# Substitutions in a minibinder against an IS200/IS605 transposase

The target is an IS200/IS605 family transposase from Euryarchaeota.

Target sequence: MKTTRHATYNLNYHIVWLPKYRRSVLTGTVARHVEDIIHEIADDKGLEIIDLTVQPDHIHLFVSSPPKHAPSLLANWFKGISSRKYNHRYASSDDQKIKWTRGYYAGTAGEVSSETVQDYIQRQEAKP

Starting binder sequence: LKEEVDYDEDILNELKEQIKKAKTKKQYKTIAIKVIVIIRSLISLYKSIKDKKLKRKAKRLIEQAIAALMEAIRLAKQQ

Computed backbone of the complex, before any changes:
């Protein structure tokens, strides 16, 4: 019988976020540099990337993480660090900087239901 | 804040067009996820806006985005 304790310790998250104002900014060299930086972040934080897709208008990260890390923390790490590192290394003017929208998606399952979305919206509107 | 609301509106309109062009369950699910990101962005903006006219626009966009999300989910189920 095979029992693995790391499976009960780790959760697999789908995290998705979008560039702020350009539908297709994540192309070519920009996409490659962002991809490399996301791998660096995962390594620095001790996280395993299961799959990473950089599309022209969004990033989809599938990452394994200990349950002690809230999804919002993971999103803040990957979004915040990636823009700071990219902009420091590769942007010589504001026009070359990458900026992310404020939002993100994070979930452990691939299915999205209207009930889950409505509950999420209600929790966000209830916050001061 | 107006500029950020306008950018989110542009992205939402593009996502609505993607829903019209999509054909597969995977495409609708991917679009739905992107709409969720925009909903969260708009809610964050809404909470920060003090100008009543802009705040009403942001709320209207949130409602449109929720409708678009429900449509994408509905279409995904039909595939």
């Amino acid at each position: 019988m095979k029992t693995t304790r790391h499976a009960t310790y780790n959760l697999n998250y789908h995290i998705v976020w979008l560039p702020k104002y350009r539908r297709s900014v994540l192309t070519g060299t920009v996409a490659r540099h962002v991809e490399d930086i996301i791998h660096e972040i995962a390594d620095d934080k001790g996280l395993e990337i299961i799959d990473l897709t950089v599309q022209p208008d969004h990033i989809h990260l599938f990452v394994s993480s200990p349950p002690k890390h809230a999804p919002s923390l993971l999103a803040n790490w990957f979004k915040g660090i990636s823009s700071r590192k990219y902009n420091h290394r590769y942007a010589s003017s504001d026009d070359q900087k990458i900026k992310w929208t404020r939002g993100y998606y994070a979930g452990t399952a691939g299915e999205v239901s209207s009930e889950t979305v409505q509950d999420y919206i209600q929790r966000q509107e209830a916050k001061p | 804040l107006k500029e950020e609301v306008d950018y989110d509106e542009d992205i939402l309109n593009e996502l609505k067009e993607q829903i019209k062009k999509a054909k597969t369950k995977k495409q609708y699910k991917t679009i739905a996820i992107k709409v969720i990101v925009i909903i969260r962005s708009l809610i964050s903006l809404y909470k920060s806006i003090k100008d009543k006219k802009l705040k009403r626009k942001a709320k209207r966009l949130i409602e449109q985005a929720i409708a678009a999300l429900m449509e994408a989910i509905r279409l995904a189920k039909q595939q």

Every structure and effect described here comes from computational prediction, not measurement.

## Around target R102 and Y104

In the starting binder, our first reference, E14 rests against target R23, and S44 hydrogen-bonds to target R102. Does predicted binding rise after E14W and S44W?

No, it falls sharply. The mutant cannot be reliably placed on the target. Tryptophan may be too bulky for one or both of these polar sites.

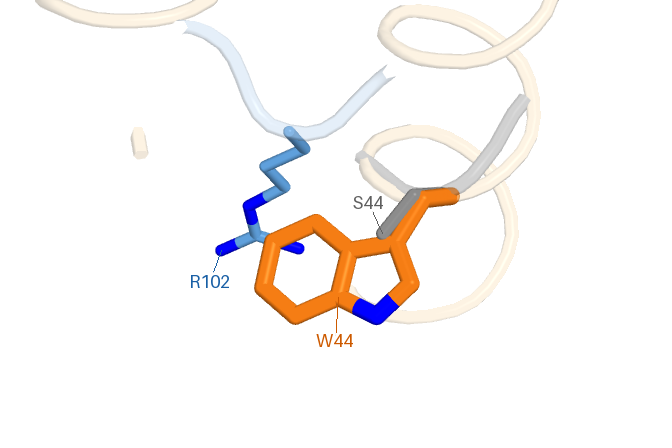
S44W beside target R102, overlaid on the reference pose, with the old side chain gray, the new one orange and the target residue blue. Each close-up shows one of several predicted models, with close polar atoms joined by dashes; only those that persist from model to model count as bonds in the text.

Binder L69 touches target V117. Say we engineer in L69M, plus S44Q at the contact with target R102: gain, loss, or no real change in predicted binding?

No real change, so the reference stays. M69 touches target S114 as well as V117, and Q44 hydrogen-bonds to the backbone of target R102. Both seem able to fill the old roles.

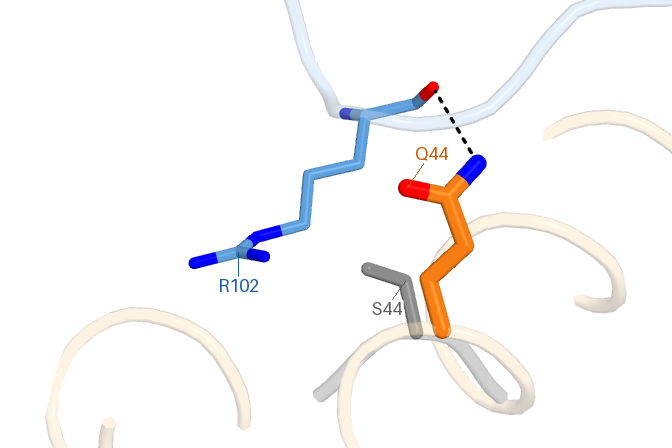
S44Q beside target R102.

Binder I11 only grazes target L18, P19, K20 and T101, while R40 hydrogen-bonds to target Y104 and lies against Y120. Are I11K and R40V bad news for binding?

Yes, predicted binding suffers badly. The binder shifts, K11 finds no steady partner, and V40 sits against target L18 and G103 through Y105. Valine's side chain cannot replace arginine's hydrogen bonds, a plausible cause, though I11K may contribute.

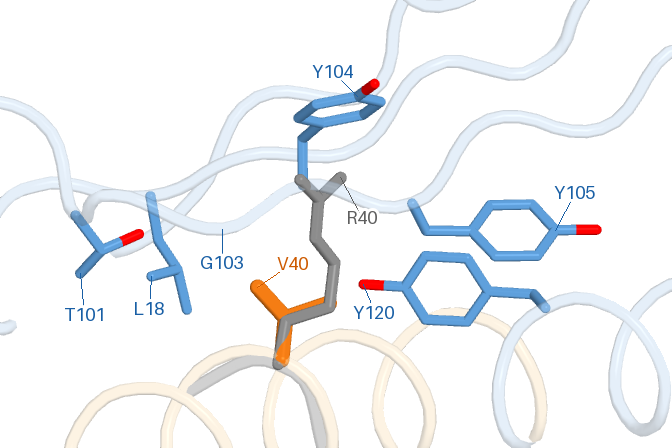
R40V among target L18, Y104, Y105 and Y120, with the old binder overlaid on the new pose.

## The binder's second helix and its neighbors

Binder Y7 leans on target Y21, and binder I43 on target I121 and Q124. Would a mutant with Y7R and I43Y outcompete the reference?

No, it is predicted to lose by a wide margin. No trustworthy complex emerges, so contacts cannot show whether the added charge or the larger ring is responsible.

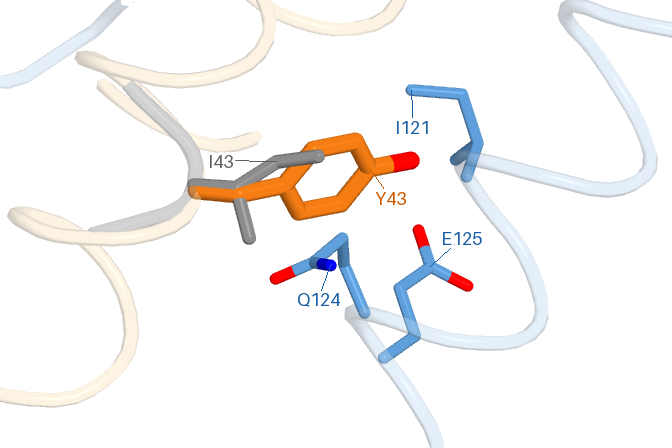
I43Y near target I121, Q124 and E125, overlaid on the reference pose.

Binder K34 forms a salt bridge with target D57 and touches L18 and H58. Binder V37 nestles among target V16, L18 and G103 through Y105. Would K34V and V37M hurt how the binder sticks?

Yes, they are predicted to hurt greatly, leaving its placement uncertain. Valine cannot keep the salt bridge, and methionine may overfill a snug site.

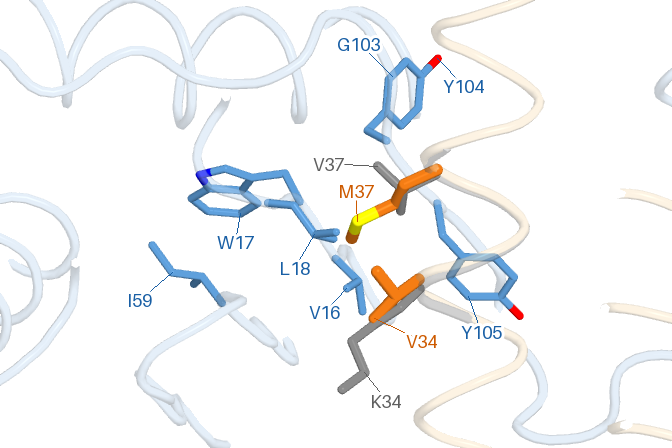
V37M and K34V near target V16, L18, Y104 and Y105, overlaid on the reference pose.

Binder I33 lies against target V16 and Y105. Would I33F, paired with S44Q at the contact with target R102, count as affinity-maturing?

No, predicted affinity stays flat. F33 also reaches target H60, G110 and V112, but binder V37 loses target Y105, and Q44 touches target R102 without a hydrogen bond. The gains and losses may cancel.

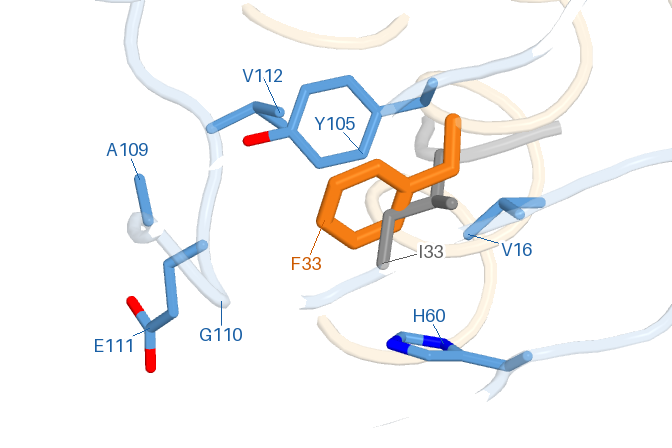
I33F among target V16, H60, Y105 and V112.

Binder I36 contacts target Y105 and V112, and binder L45 rests on target R102. Does predicted binding rise after I36G and L45Y?

No, it drops steeply. G36 makes no lasting contact, although Y45 keeps target R102 and hydrogen-bonds to target K20. Glycine is the likelier culprit, since it removes a hydrophobic side chain and tends to destabilize helices.

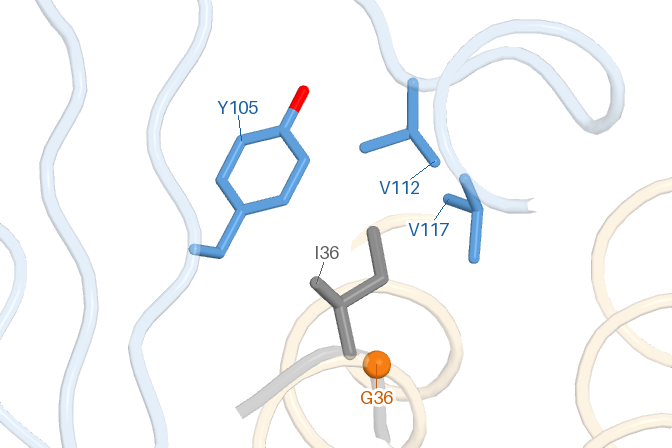
I36G facing target Y105, V112 and V117.

Binder K47 hydrogen-bonds to the backbone of target Q124. Say we introduce K47I, with L45V at the contact with target R102: gain, loss, or no real change?

A predicted loss. V45 still touches target R102, but I47 has no stable partner. The missing hydrogen bond may account for the decline.

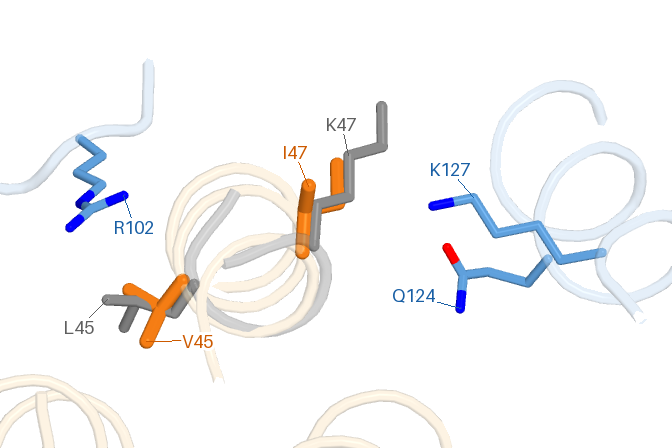
K47I and L45V with target R102, Q124 and K127.

Binder M70 touches target S114, and binder V37 fills the site by target V16 and L18. Do V37P and M70A spell trouble for binding?

Yes, modelled binding suffers severely, and no convincing bound arrangement appears. Proline probably distorts the second helix, although the effect of M70A cannot be separated out.

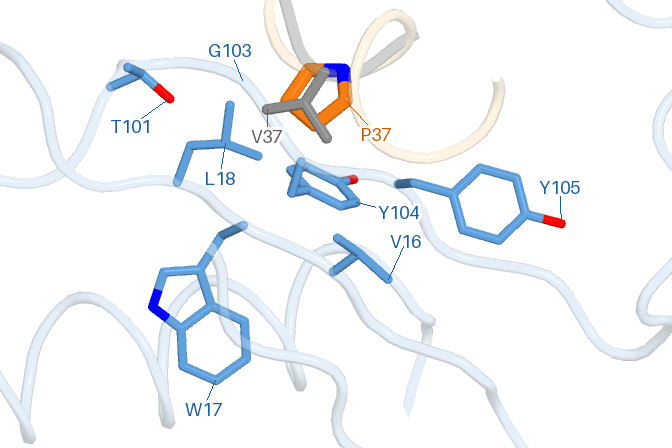
V37P among target V16, L18, Y104 and Y105, overlaid on the reference pose.

## The target's R102 loop and I121 helix

Binder I43 meets target I121 and Q124, while binder S48 hydrogen-bonds to target R102. Would a mutant with I43L and S48N beat the reference to the target?

Plausibly not; they look evenly matched in the prediction. L43 settles against target Y120 and Q124, and N48 only brushes target R102. Binder E3 and Y7 pick up contacts with target Y21 and P19, which may compensate.

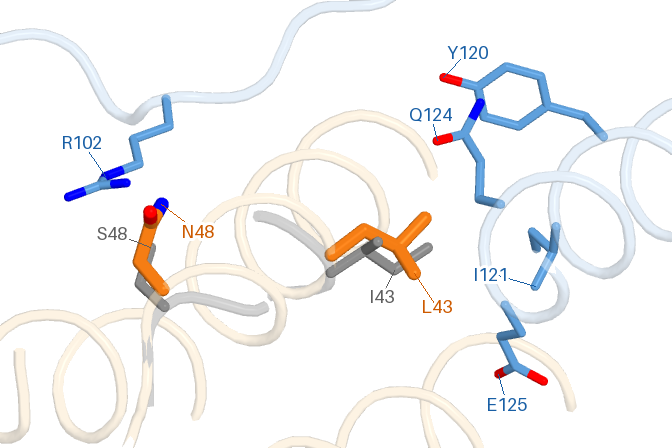
I43L and S48N with target R102, Y120, I121 and Q124.

Binder Q18 scarcely reaches target D57, whereas binder R40 hydrogen-bonds to target Y104. Would Q18E and R40L weaken the binder's hold?

Yes, a large loss is predicted, with no dependable fit to the target. Leucine, like valine earlier, lacks the hydrogen-bond donors that position 40 seems to need. E18 might also repel target D57.

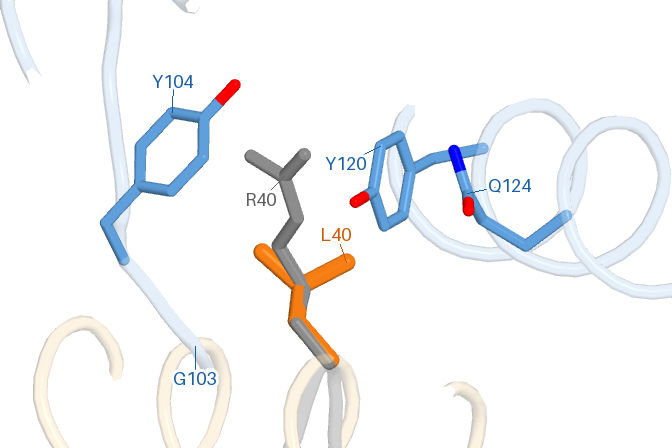
R40L near target G103, Y104, Y120 and Q124, overlaid on the reference pose.

Binder S41 sits against target R102, and binder M70 against target S114. Would S41D and M70K mature affinity?

No, computed affinity holds about level. D41 hydrogen-bonds to the backbone of target R102 and G103, and K70 touches target I121. Binder R40 loses a hydrogen bond to target Y104, perhaps offsetting the new ones.

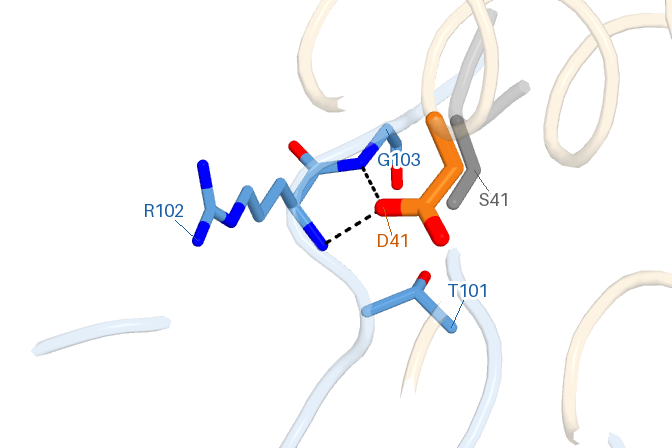
S41D beside target T101, R102 and G103.

Binder I66 contacts target I121, and binder Y7 contacts target Y21. Does predicted binding improve after Y7R and I66V?

No, it falls a long way, and the binder's position is unresolved. Both mutants carrying Y7R fare this way, suggesting that arginine is unwelcome near positively charged target K20 and R23, though neither tests it alone.

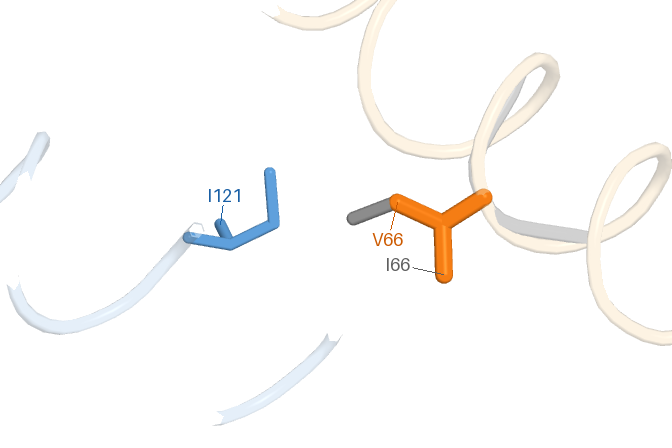
I66V beside target I121, overlaid on the reference pose.

Binder K29 forms a salt bridge with target E111, and binder I36 lies on target Y105 and V112. Say we build in K29E and I36V: gain, loss, or no real change?

A predicted gain, and this mutant becomes the reference. E29 touches target S113 and hydrogen-bonds to the backbone of S114, while V36 meets target Y105, Y120 and I121. On the binder's third helix, L69 switches to target I121, and I73 and K77 engage target Q118. Glutamate may suit the exposed backbone NH groups where the target helix begins, and the smaller valine may let that helix settle differently. Neither substitution can take sole credit.

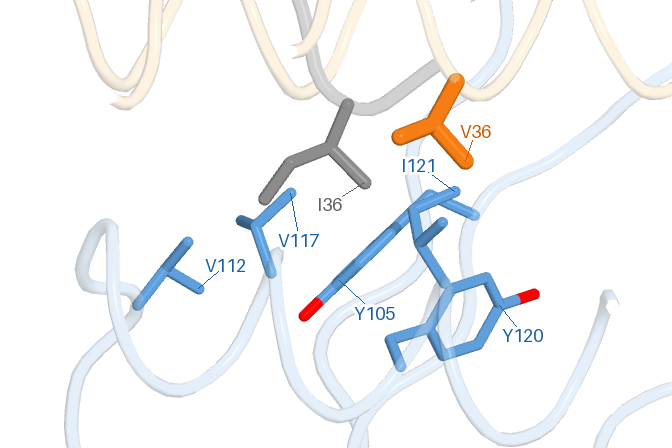
I36V among target Y105, V112, V117, Y120 and I121.

## Polar contacts and the flanking helices

Binder R40 now hydrogen-bonds to target Y104 and Y120, and binder L45 still rests on target R102. Would a mutant with R40K and L45Y outcompete this reference?

Probably not; they are predicted to be about equal, so the reference stays. K40 keeps hydrogen bonds to target Y120 and the Y104 backbone, and Y45 stays on target R102. A long, positive donor seems to supply what valine and leucine cannot.

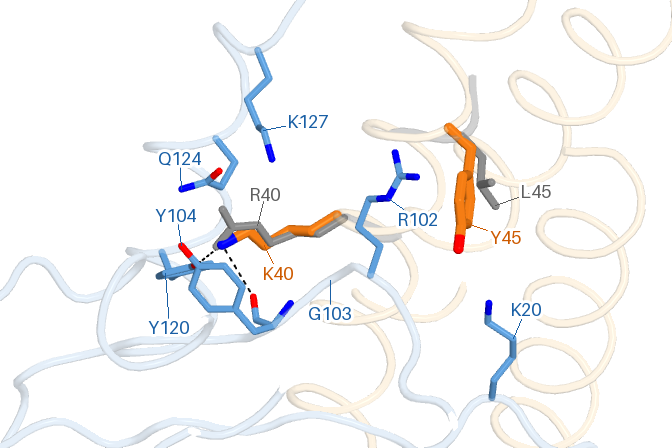
R40K and L45Y with target K20, R102, Y104 and Y120.

Binder Y7 lies against target K20 and Y21, and binder S48 hydrogen-bonds to target R102. Would Y7S and S48E hurt how the binder sticks?

No, they are predicted to help, and both carry forward into a new reference. S7 hydrogen-bonds to the backbone of target Y21, E48 forms a salt bridge with target R102, and binder Q18 gains a hydrogen bond to target D57. Better polar pairing is the likely reason, though each substitution's share is unknown.

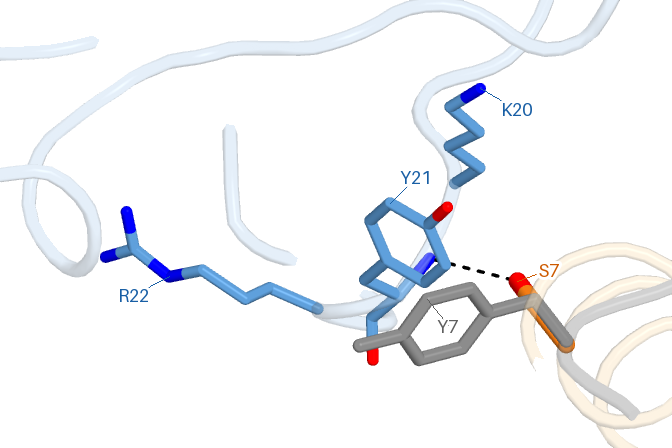
Y7S beside target K20, Y21 and R22.

Binder S44 hydrogen-bonds to target R102, and binder I73 rests on target Q118. Would S44Q and I73T be affinity-maturing?

No, they erode predicted affinity and are not kept. Q44 touches target R102 without the hydrogen bond, T73 only skims target V112, and binder E29 loses target S113 and S114. Because S44Q appears in two neutral mutants, suspicion falls on the smaller, more polar threonine, though those mutants have a different background.

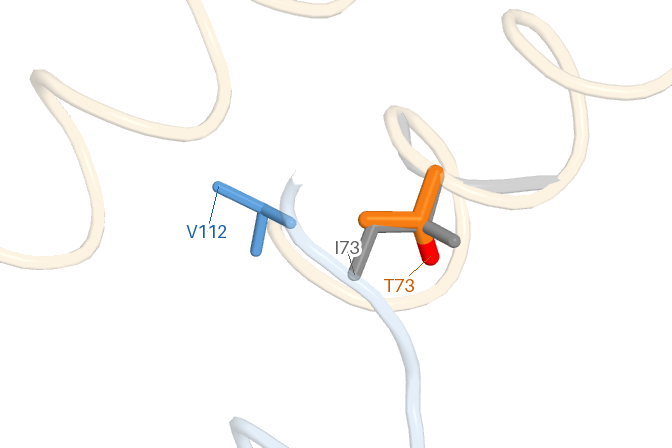
I73T near target V112, with the old binder overlaid on the new pose.

## The whole interface

The best design carries Y7S, K29E, I36V and S48E, and is predicted to bind far better than the start, with a confidently modelled interface.

Final sequence: LKEEVDSDEDILNELKEQIKKAKTKKQYETIAIKVVVIIRSLISLYKEIKDKKLKRKAKRLIEQAIAALMEAIRLAKQQ

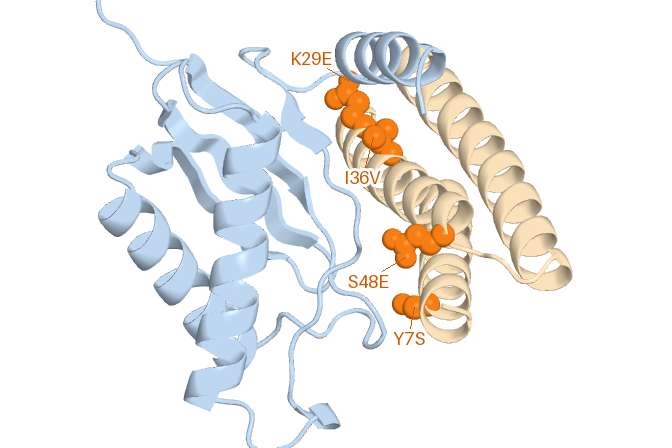
The final complex, with the target pale blue, the binder pale orange and the side chains from Y7S, K29E, I36V and S48E as orange spheres.

The predictions favor a second helix that lays hydrophobic I33, V36 and V37 across target V16, L18, Y105, Y120 and I121. Binder position 40 does best with a long, positive donor, arginine or lysine, for target Y104 and Y120.

Around this core, they favor matched polar partners: binder K34 for target D57, glutamate at 29 for the target S114 backbone, serine at 7 for the target Y21 backbone, and S44 and E48 for target R102. Binder K47 and a hydrophobic I73 also look worth keeping.

They disfavor glycine at binder position 36, proline or methionine at 37, nonpolar residues at 40, arginine at 7, and tryptophans at 14 and 44. Every mutant carries two substitutions, so each single-position preference remains an inference.